Client: The target is a putative kinase from Actinomycetes: MTRLLITRGLPASGKTTFARTLQPHVVRVNRDDLRRMLHGRRLYTDRAEAEVSLAQRAAVDALLGRGVSVIVDDTNLRDDAVRRWAATAARHGAGFEVHDFTDVPLEECIRRDAGRDEDDRVGADGIRRMHALYLAGPADGPGV

The starting nanobody, numbered sequentially along its chain, is: EVQLVESGGGLVQAGGSLRLSCVASGITISKYAMAWYRQPPGNERDWVATIFYKSTVYADSVKGRFTVSRDNAKNTLYLQMNSLEPEDTATYYCWDFSRNIWGQGTLVTVSS

Here is the predicted structure of the unmutated complex.
């Protein structure tokens, strides 16, 4: 059965290491690679990000439509991103899996990121901001 | 020197179960992406399962029947194989992705 897998987690949490162990059996699609491929570097302007999203959706839809399993190796920290990928899997009758790296400690992600090549580095401020926006202080559910 | 040693293979009837072990030395398996592969007679190696961090992924042909796990205290990777089918007959290998190191393999034969 065709599957769409996604990772969730901060930069440098191990998502790409995981995704690469699945290649070539699960095809990897990654926004940073698309940014560099499409624009020569990571631009992050609204226009550039829209072009990356278009290419990403087109690639994932085409691969799933041909029965090819895909892993979307991105942070996927927003809930709407997870919902959109779940809907994409459903449109193709594909299984859907979320591989979660969000409990890798923040400071570990920052340390690993600092050791990355400059072209891959996000920076401590960016990682702290992502953590504060998406991961810090989730409301506790009822205890029992 | 890094070594991976598989064991636990043998002859089993269809519908049966086996647990394979892969004992590692020279690395700490909890830190690295590890995988199981299998090579059916006369064929190429096929991916079976990957484990890294808290994540596992299985090939479609084994999903729901096989479970990968590890025991960090024993530095050992396991493959629990249930509901075995003749098509599962192969030599099974464990693999360290980061170093591209393979074990020697353990043969599993599933009779009908």
């Amino acid at each position: 059965m065709t599957r769409l897998l996604i990772t969730r987690g901060l930069p440098a949490s191990g998502k790409t290491t995981f995704a690469r162990t699945l290649q070539p059996h699960v095809v990897r699609v990654n926004r940073d690679d698309l940014r560099r491929m499409l624009h020569g570097r990571r631009l992050y302007t609204d226009r550039a990000e829209a072009e990356v999203s278009l290419a990403q959706r087109a690639a994932v839809d085409a691969l799933l439509g041909r029965g090819v399993s895909v892993i979307v190796d991105d942070t996927n920290l927003r809930d709407d991103a997870v919902r959109r990928w779940a809907a994409t899997a459903a449109r193709h009758g594909a299984g859907f899996e979320v591989h979660d790296f969000t409990d890798v400690p923040l400071e570990e992600c920052i340390r690993r990121d600092a050791g990355r090549d400059e072209d891959d580095r996000v920076g401590a401020d960016g990682i702290r901001r992502m953590h504060a926006l998406y991961l810090a202080g989730p409301a506790d559910g009822p205890g029992v | 020197e890094v070594q991976l040693v598989e064991s636990g293979g043998g002859l089993v009837q269809a519908g049966g179960s086996l647990r394979l072990s892969c004992v590692a030395s020279g690395i700490t398996i909890s830190k690295y992406a590890m995988a199981w592969y299998r090579q059916p007679p006369g064929n190429e190696r096929d991916w079976v399962a990957t484990i890294f961090y808290k994540s596992t992924v299985y090939a479609d042909s084994v999903k729901g029947r096989f479970t990968v796990s590890r025991d960090n205290a024993k530095n050992t990777l396991y493959l629990q194989m249930n509901s075995l089918e003749p098509e599962d007959t192969a030599t099974y290998y464990c693999w360290d992705f980061s170093r591209n190191i393979w074990g020697q393999g353990t043969l599993v034969t599933v009779s009908s």

Consultant: Every structure here, and every gain, loss or tie, is computed rather than measured.

Client: What happens with Thr50His and Phe52Asn in the binder's CDR2? Thr50 rests against the target's Leu22, and Phe52 against its Gly14, Thr17, Phe18 and Phe101.

Consultant: The pair is predicted to impair binding greatly, leaving no reliable bound arrangement. Asparagine probably covers that largely nonpolar patch poorly, and histidine may crowd the helix, but their effects cannot be separated.

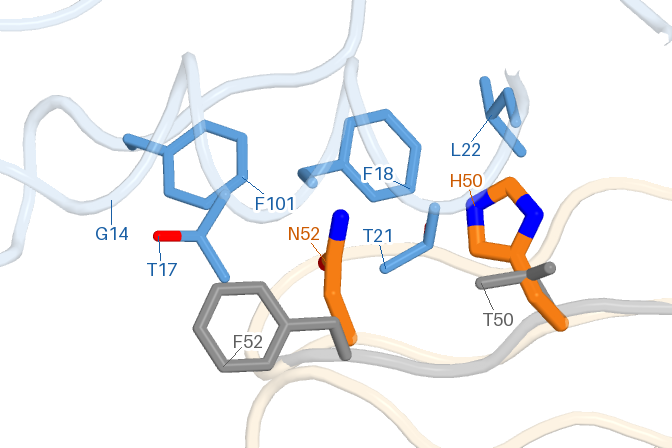
Thr50His and Phe52Asn overlaid on the earlier pose near the target's Phe18, Leu22 and Phe101, with old side chains gray, new ones orange and target residues blue. In every panel, a dashed line is a polar contact in that particular model; the description keeps to bonds found in a majority of the models.

Client: What about Ala33Gln with Lys54Asn? Ala33, in CDR1, touches the target's Thr21, while Lys54, in CDR2, forms a salt bridge with its Asp103.

Consultant: Predicted binding is heavily impaired, and the nanobody's placement becomes uncertain. Glutamine may need more room than the helix allows, and neutral asparagine cannot supply the salt bridge. The starting design remains the incumbent, the best so far.

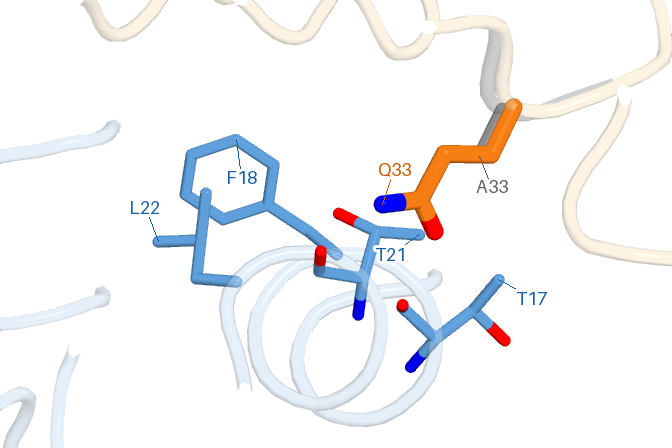
Ala33Gln overlaid on the earlier pose beside the target's Thr17, Phe18, Thr21 and Leu22.

Client: How do Phe97Tyr and Arg99Asn fare in CDR3? Phe97 lies against the target's Arg20 and Thr21, and the binder's Arg99 has no lasting contact.

Consultant: They are predicted to improve binding, so both enter the incumbent. Tyr97 keeps those partners and also reaches Thr17, while Asn99 stays clear of the target. The binder's Thr50 now touches Phe18 and hydrogen-bonds to Thr21, although its Tyr37 loses a hydrogen bond to the target's His25. Closer seating on the helix may explain the gain, without establishing which replacement causes it.

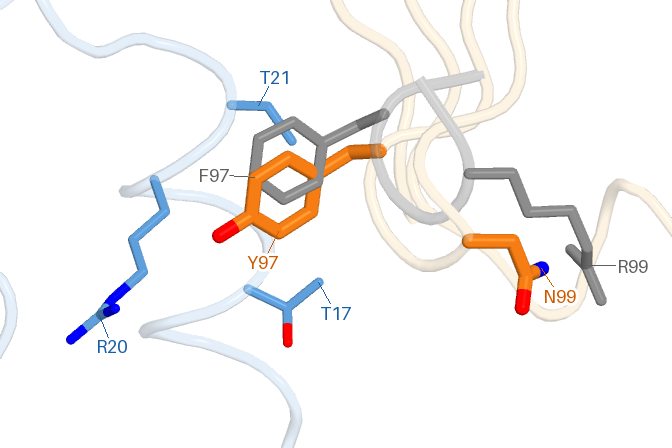
Phe97Tyr and Arg99Asn, shown with the target's Thr17, Arg20 and Thr21.

Client: And Ala33Glu with Ser55Leu? Ala33 now just grazes the target's Thr17 and Thr21. Ser55, in CDR2, touches its Phe18 and hydrogen-bonds to its His99.

Consultant: This design is predicted to impair binding severely, and no dependable complex emerges. Glutamate puts bulk and charge where only a methyl group sat, and leucine has no hydroxyl to offer His99. Either could be responsible.

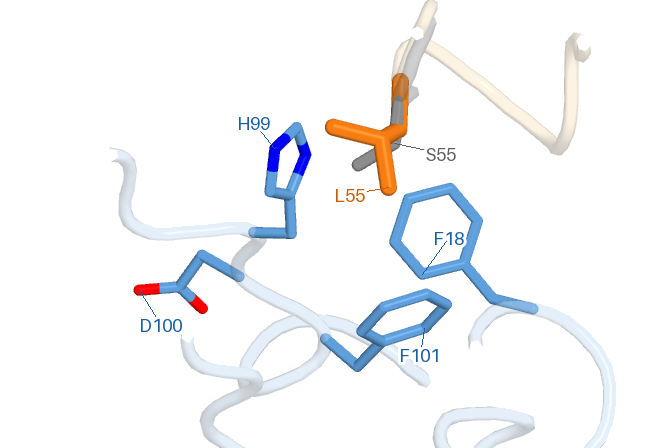
Ser55Leu overlaid on the earlier pose near the target's Phe18, His99 and Phe101.

Client: Suppose Ser55Leu comes with Val57Met instead? Besides Ser55's link to His99, that alters a CDR2 valine nestled among the target's Leu5, Phe18 and Leu22.

Consultant: Again predicted binding is badly impaired, with no trustworthy pose. Leu55 is common to both designs, which casts suspicion on it, though methionine could also be too long for the valine's niche.

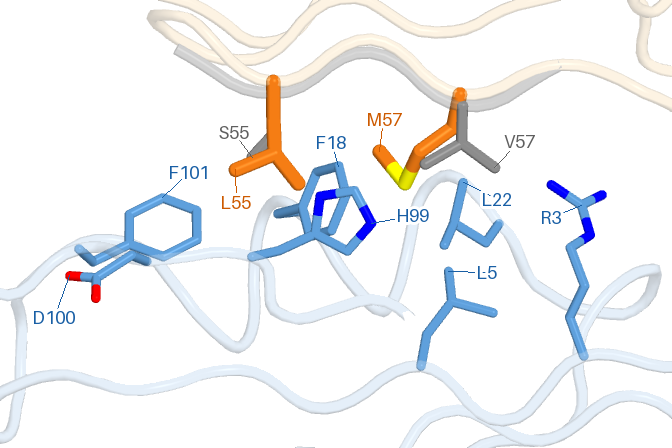
Ser55Leu and Val57Met overlaid on the earlier pose among the target's Leu5, Phe18, Leu22 and His99.

Client: What of Phe52Leu and Thr56Ile, both in CDR2? Phe52 covers the target's Gly14, Thr17, Phe18 and Phe101, whereas Thr56 only brushes its His99.

Consultant: The prediction is improved binding, making this the incumbent. Leu52 gives up Thr17 but holds the rest, and Ile56 remains peripheral. The binder's Tyr53 switches its hydrogen bond from the target's Asp103 to Arg112, and its Val57 gains contact with His99. Perhaps a smaller hydrophobic side chain lets the loop settle differently, though Ile56 may contribute.

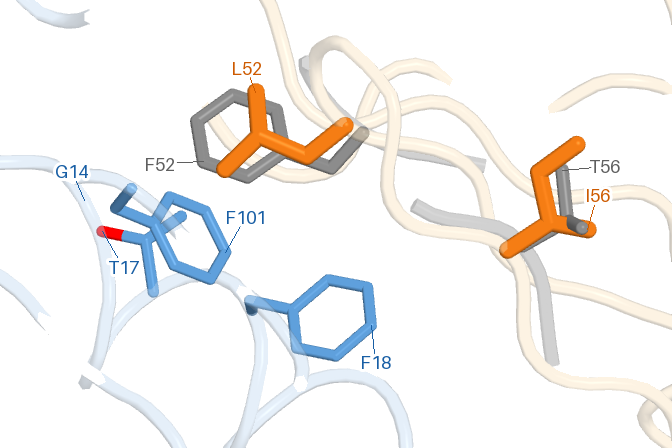
Phe52Leu and Thr56Ile, shown with the target's Gly14, Thr17, Phe18 and Phe101.

Client: What do Thr28Ile and Ile29Val do? Neither CDR1 position has a persistent contact with the target.

Consultant: They leave predicted binding essentially unchanged and are not kept. The new side chains also stay out of the interface, which probably explains the tie.

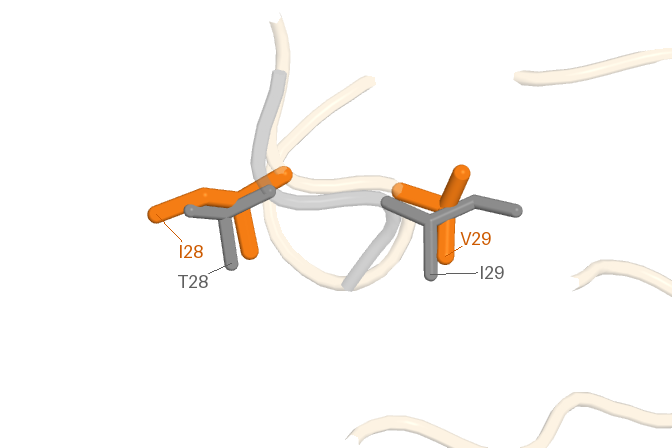
Thr28Ile and Ile29Val, with no target residue near enough to draw.

Client: How about Thr50Leu with Leu52Phe? Thr50 touches the target's Phe18, Thr21 and Leu22 and hydrogen-bonds to Thr21. Leu52 meets its Gly14, Phe18 and Phe101.

Consultant: Together they are predicted to impair binding sharply. Leu50 still touches Phe18 and Thr21 but loses Leu22 and the hydrogen bond. Phe52 regains Thr17, the binder's Tyr97 loses it, and its Tyr53 returns from Arg112 to Asp103. Earlier incumbents accommodate Phe52, so the larger, hydroxyl-free Leu50 is the likelier main cause.

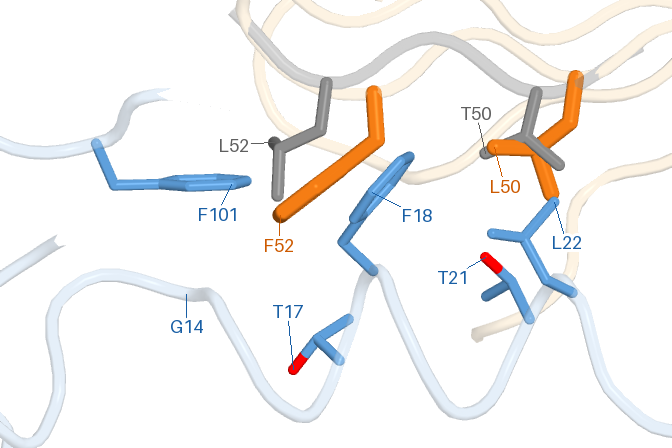
Thr50Leu and Leu52Phe, shown with the target's Thr17, Phe18, Thr21, Leu22 and Phe101.

Client: And Leu52Asn with Tyr58Glu? Leu52 sits on the target's Gly14, Phe18 and Phe101, and Tyr58, in CDR2, makes a backbone hydrogen bond to its Arg3.

Consultant: Binding is predicted to be strongly impaired, with no credible docking. Glutamate could in principle keep a backbone bond, so I suspect the polar Asn52 against those aromatic rings. Losing the tyrosine ring may matter too.

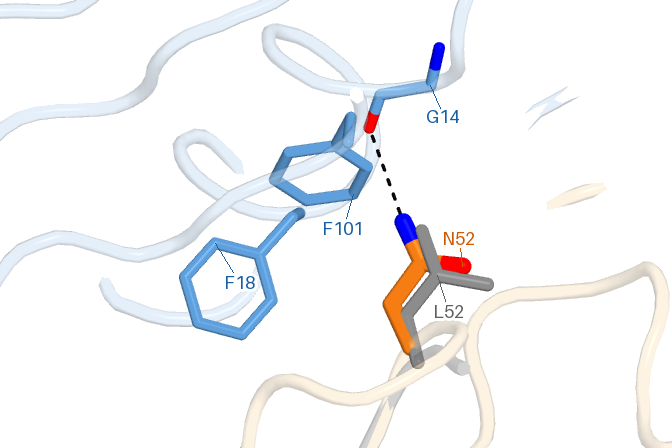
Leu52Asn, shown with the target's Gly14, Phe18 and Phe101.

Client: What if Leu52Tyr, on that same patch, accompanies Tyr53Gln? Tyr53 leans on the target's Phe101 and Val104 and hydrogen-bonds to its Arg112.

Consultant: Predicted binding is about level, so the incumbent stays. Tyr52 keeps leucine's partners and adds Thr17. Gln53 retains Phe101, loses Val104 and Arg112, and hydrogen-bonds to the backbone of the target's Ser13. The new contacts plausibly offset the lost ones.

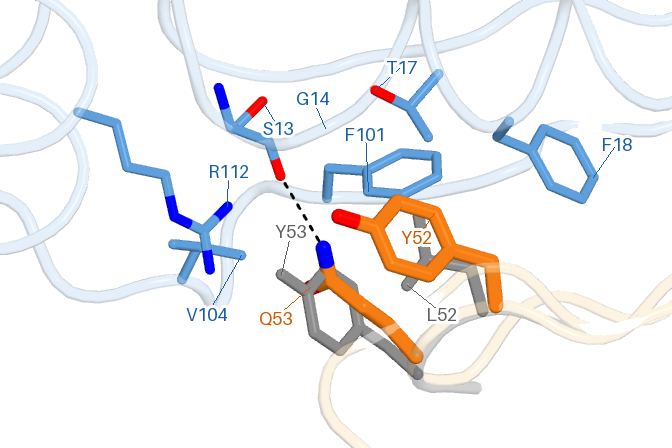
Leu52Tyr and Tyr53Gln, shown with the target's Ser13, Thr17, Phe101, Val104 and Arg112.

Client: What comes of Tyr32Glu and Ser98Lys? Tyr32, in CDR1, has no regular target partner, and Ser98, in CDR3, skims the target's Thr17.

Consultant: These replacements are predicted to improve binding, and both are carried forward. Neither new side chain touches the target consistently, though the binder's Trp95 now meets Thr21. The contacts do not really explain the gain, which may be indirect.

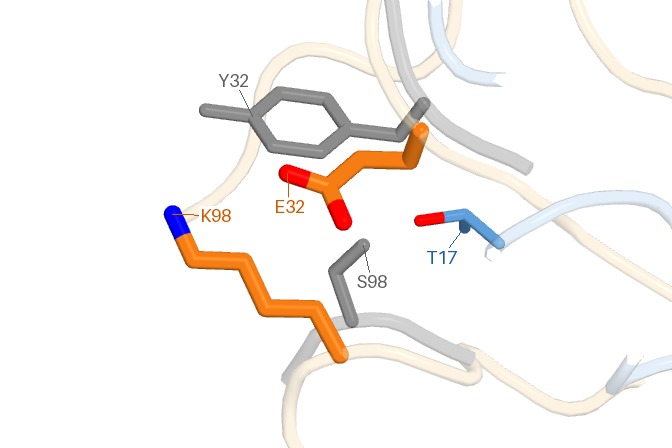
Tyr32Glu and Ser98Lys, shown with the target's Thr17.

Client: How does Thr50Ala do with Leu52Tyr? Thr50 is hydrogen-bonded to the target's Thr21 and touches its Phe18 and Leu22, while Leu52 occupies the Gly14, Phe18 and Phe101 patch.

Consultant: The design is predicted to impair binding. Ala50 scarcely reaches the helix and cannot make the hydrogen bond. Tyr52 adds Thr17, and the binder's Tyr53 trades Arg112 for Asp103. Since Tyr52 is tolerated alongside Gln53, losing threonine's fit and hydroxyl seems the better explanation.

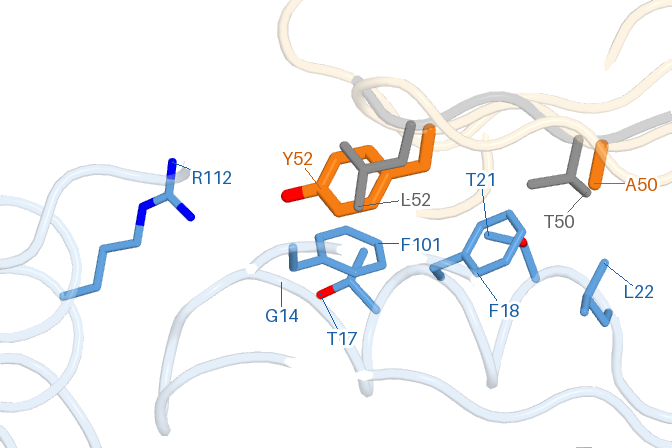
Thr50Ala and Leu52Tyr, shown with the target's Thr17, Phe18, Thr21, Leu22 and Phe101.

Client: And Leu52Gly with Tyr53Leu? Both old residues touch the target's Phe101, with Leu52 also on Gly14 and Phe18, and Tyr53 on Val104 and Arg112.

Consultant: Here predicted binding is drastically impaired, and the pose is unresolved. Glycine probably leaves the patch uncovered and loosens the loop, while leucine lacks the side-chain hydrogen bonding that tyrosine and glutamine offer at 53.

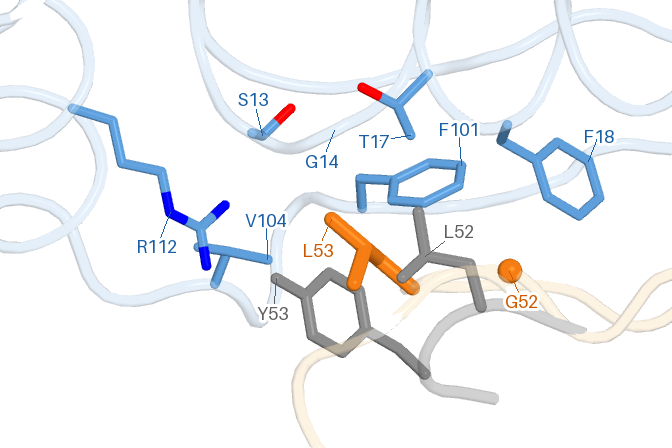
Leu52Gly and Tyr53Leu overlaid on the earlier pose near the target's Phe18, Phe101, Val104 and Arg112.

Client: What about Leu52Met and Ile56Lys? Leu52 has its usual partners, Gly14, Phe18 and Phe101, and Ile56 lightly touches the target's Phe18 and His99.

Consultant: No appreciable change in binding is predicted, and neither is adopted. Met52 covers the same patch plus Thr17, and Lys56 only grazes His99. Methionine apparently supplies adequate hydrophobic bulk, while position 56 seems exposed enough to accept a charge.

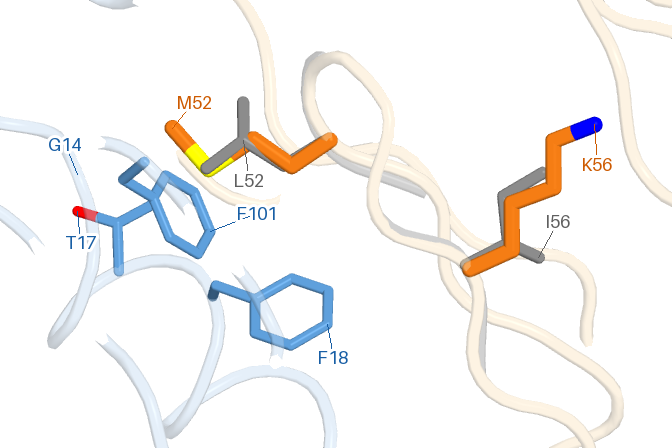
Leu52Met and Ile56Lys, shown with the target's Gly14, Thr17, Phe18 and Phe101.

Client: And Val57Ile with Tyr97Trp? Val57 fits among the target's Leu5, Phe18, Leu22 and His99, and Tyr97 lies along its Thr17, Arg20 and Thr21.

Consultant: They are predicted to impair binding substantially, with no convincing placement. Both side chains grow, so crowding is plausible at either site.

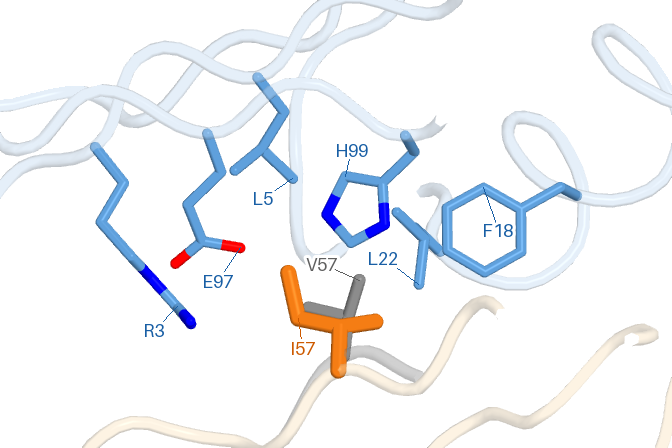
Val57Ile overlaid on the earlier pose near the target's Leu5, Phe18, Leu22 and His99.

Client: Which design is best overall?

Consultant: The incumbent carrying Tyr32Glu, Phe52Leu, Thr56Ile, Phe97Tyr, Ser98Lys and Arg99Asn. Its interface is modelled with confidence, and it is predicted to bind far better than the start. Its sequence is: EVQLVESGGGLVQAGGSLRLSCVASGITISKEAMAWYRQPPGNERDWVATILYKSIVYADSVKGRFTVSRDNAKNTLYLQMNSLEPEDTATYYCWDYKNNIWGQGTLVTVSS

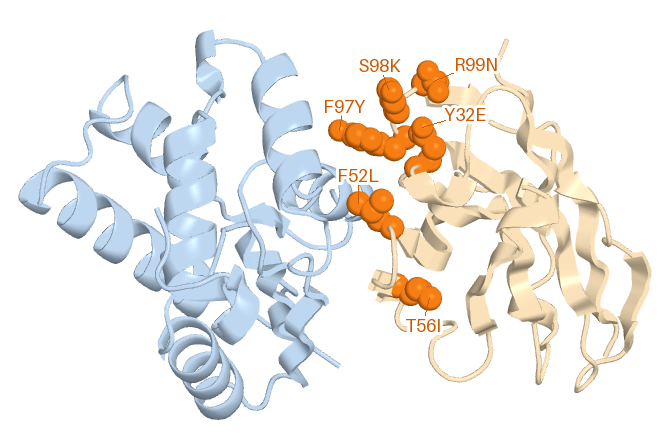
The whole final complex, with the target pale blue, the binder pale orange and side chains that differ from the start as orange spheres.

Client: So what does this target want from a binder?

Consultant: The predictions favor a CDR2 closely fitted around the target's Phe18. That means threonine at binder position 50 to bond with Thr21, serine at 55 to bond with His99, and compact valine at 57. Position 52 needs hydrophobic bulk: leucine serves in the best design, and methionine or an aromatic ring can fit. Position 53 suits a side chain that touches Phe101 and offers a hydrogen bond, while 28, 29 and 56 appear permissive.

Around that core, the binder's Tyr97 and Trp95 lie on the helix bearing Thr21, and its framework Trp47 covers the target's Leu22 and His25. The binder's Tyr58 bonds to Arg3 through the backbone, and its Lys54, Asp60 and Lys63 pair with the target's Asp103, Arg3 and Glu97 respectively.

The predictions argue against larger side chains at 33, 50, 55 and 57, alanine at 50, asparagine or glycine at 52, and possibly tryptophan at 97. Because every replacement comes paired with another, each of these preferences remains an inference.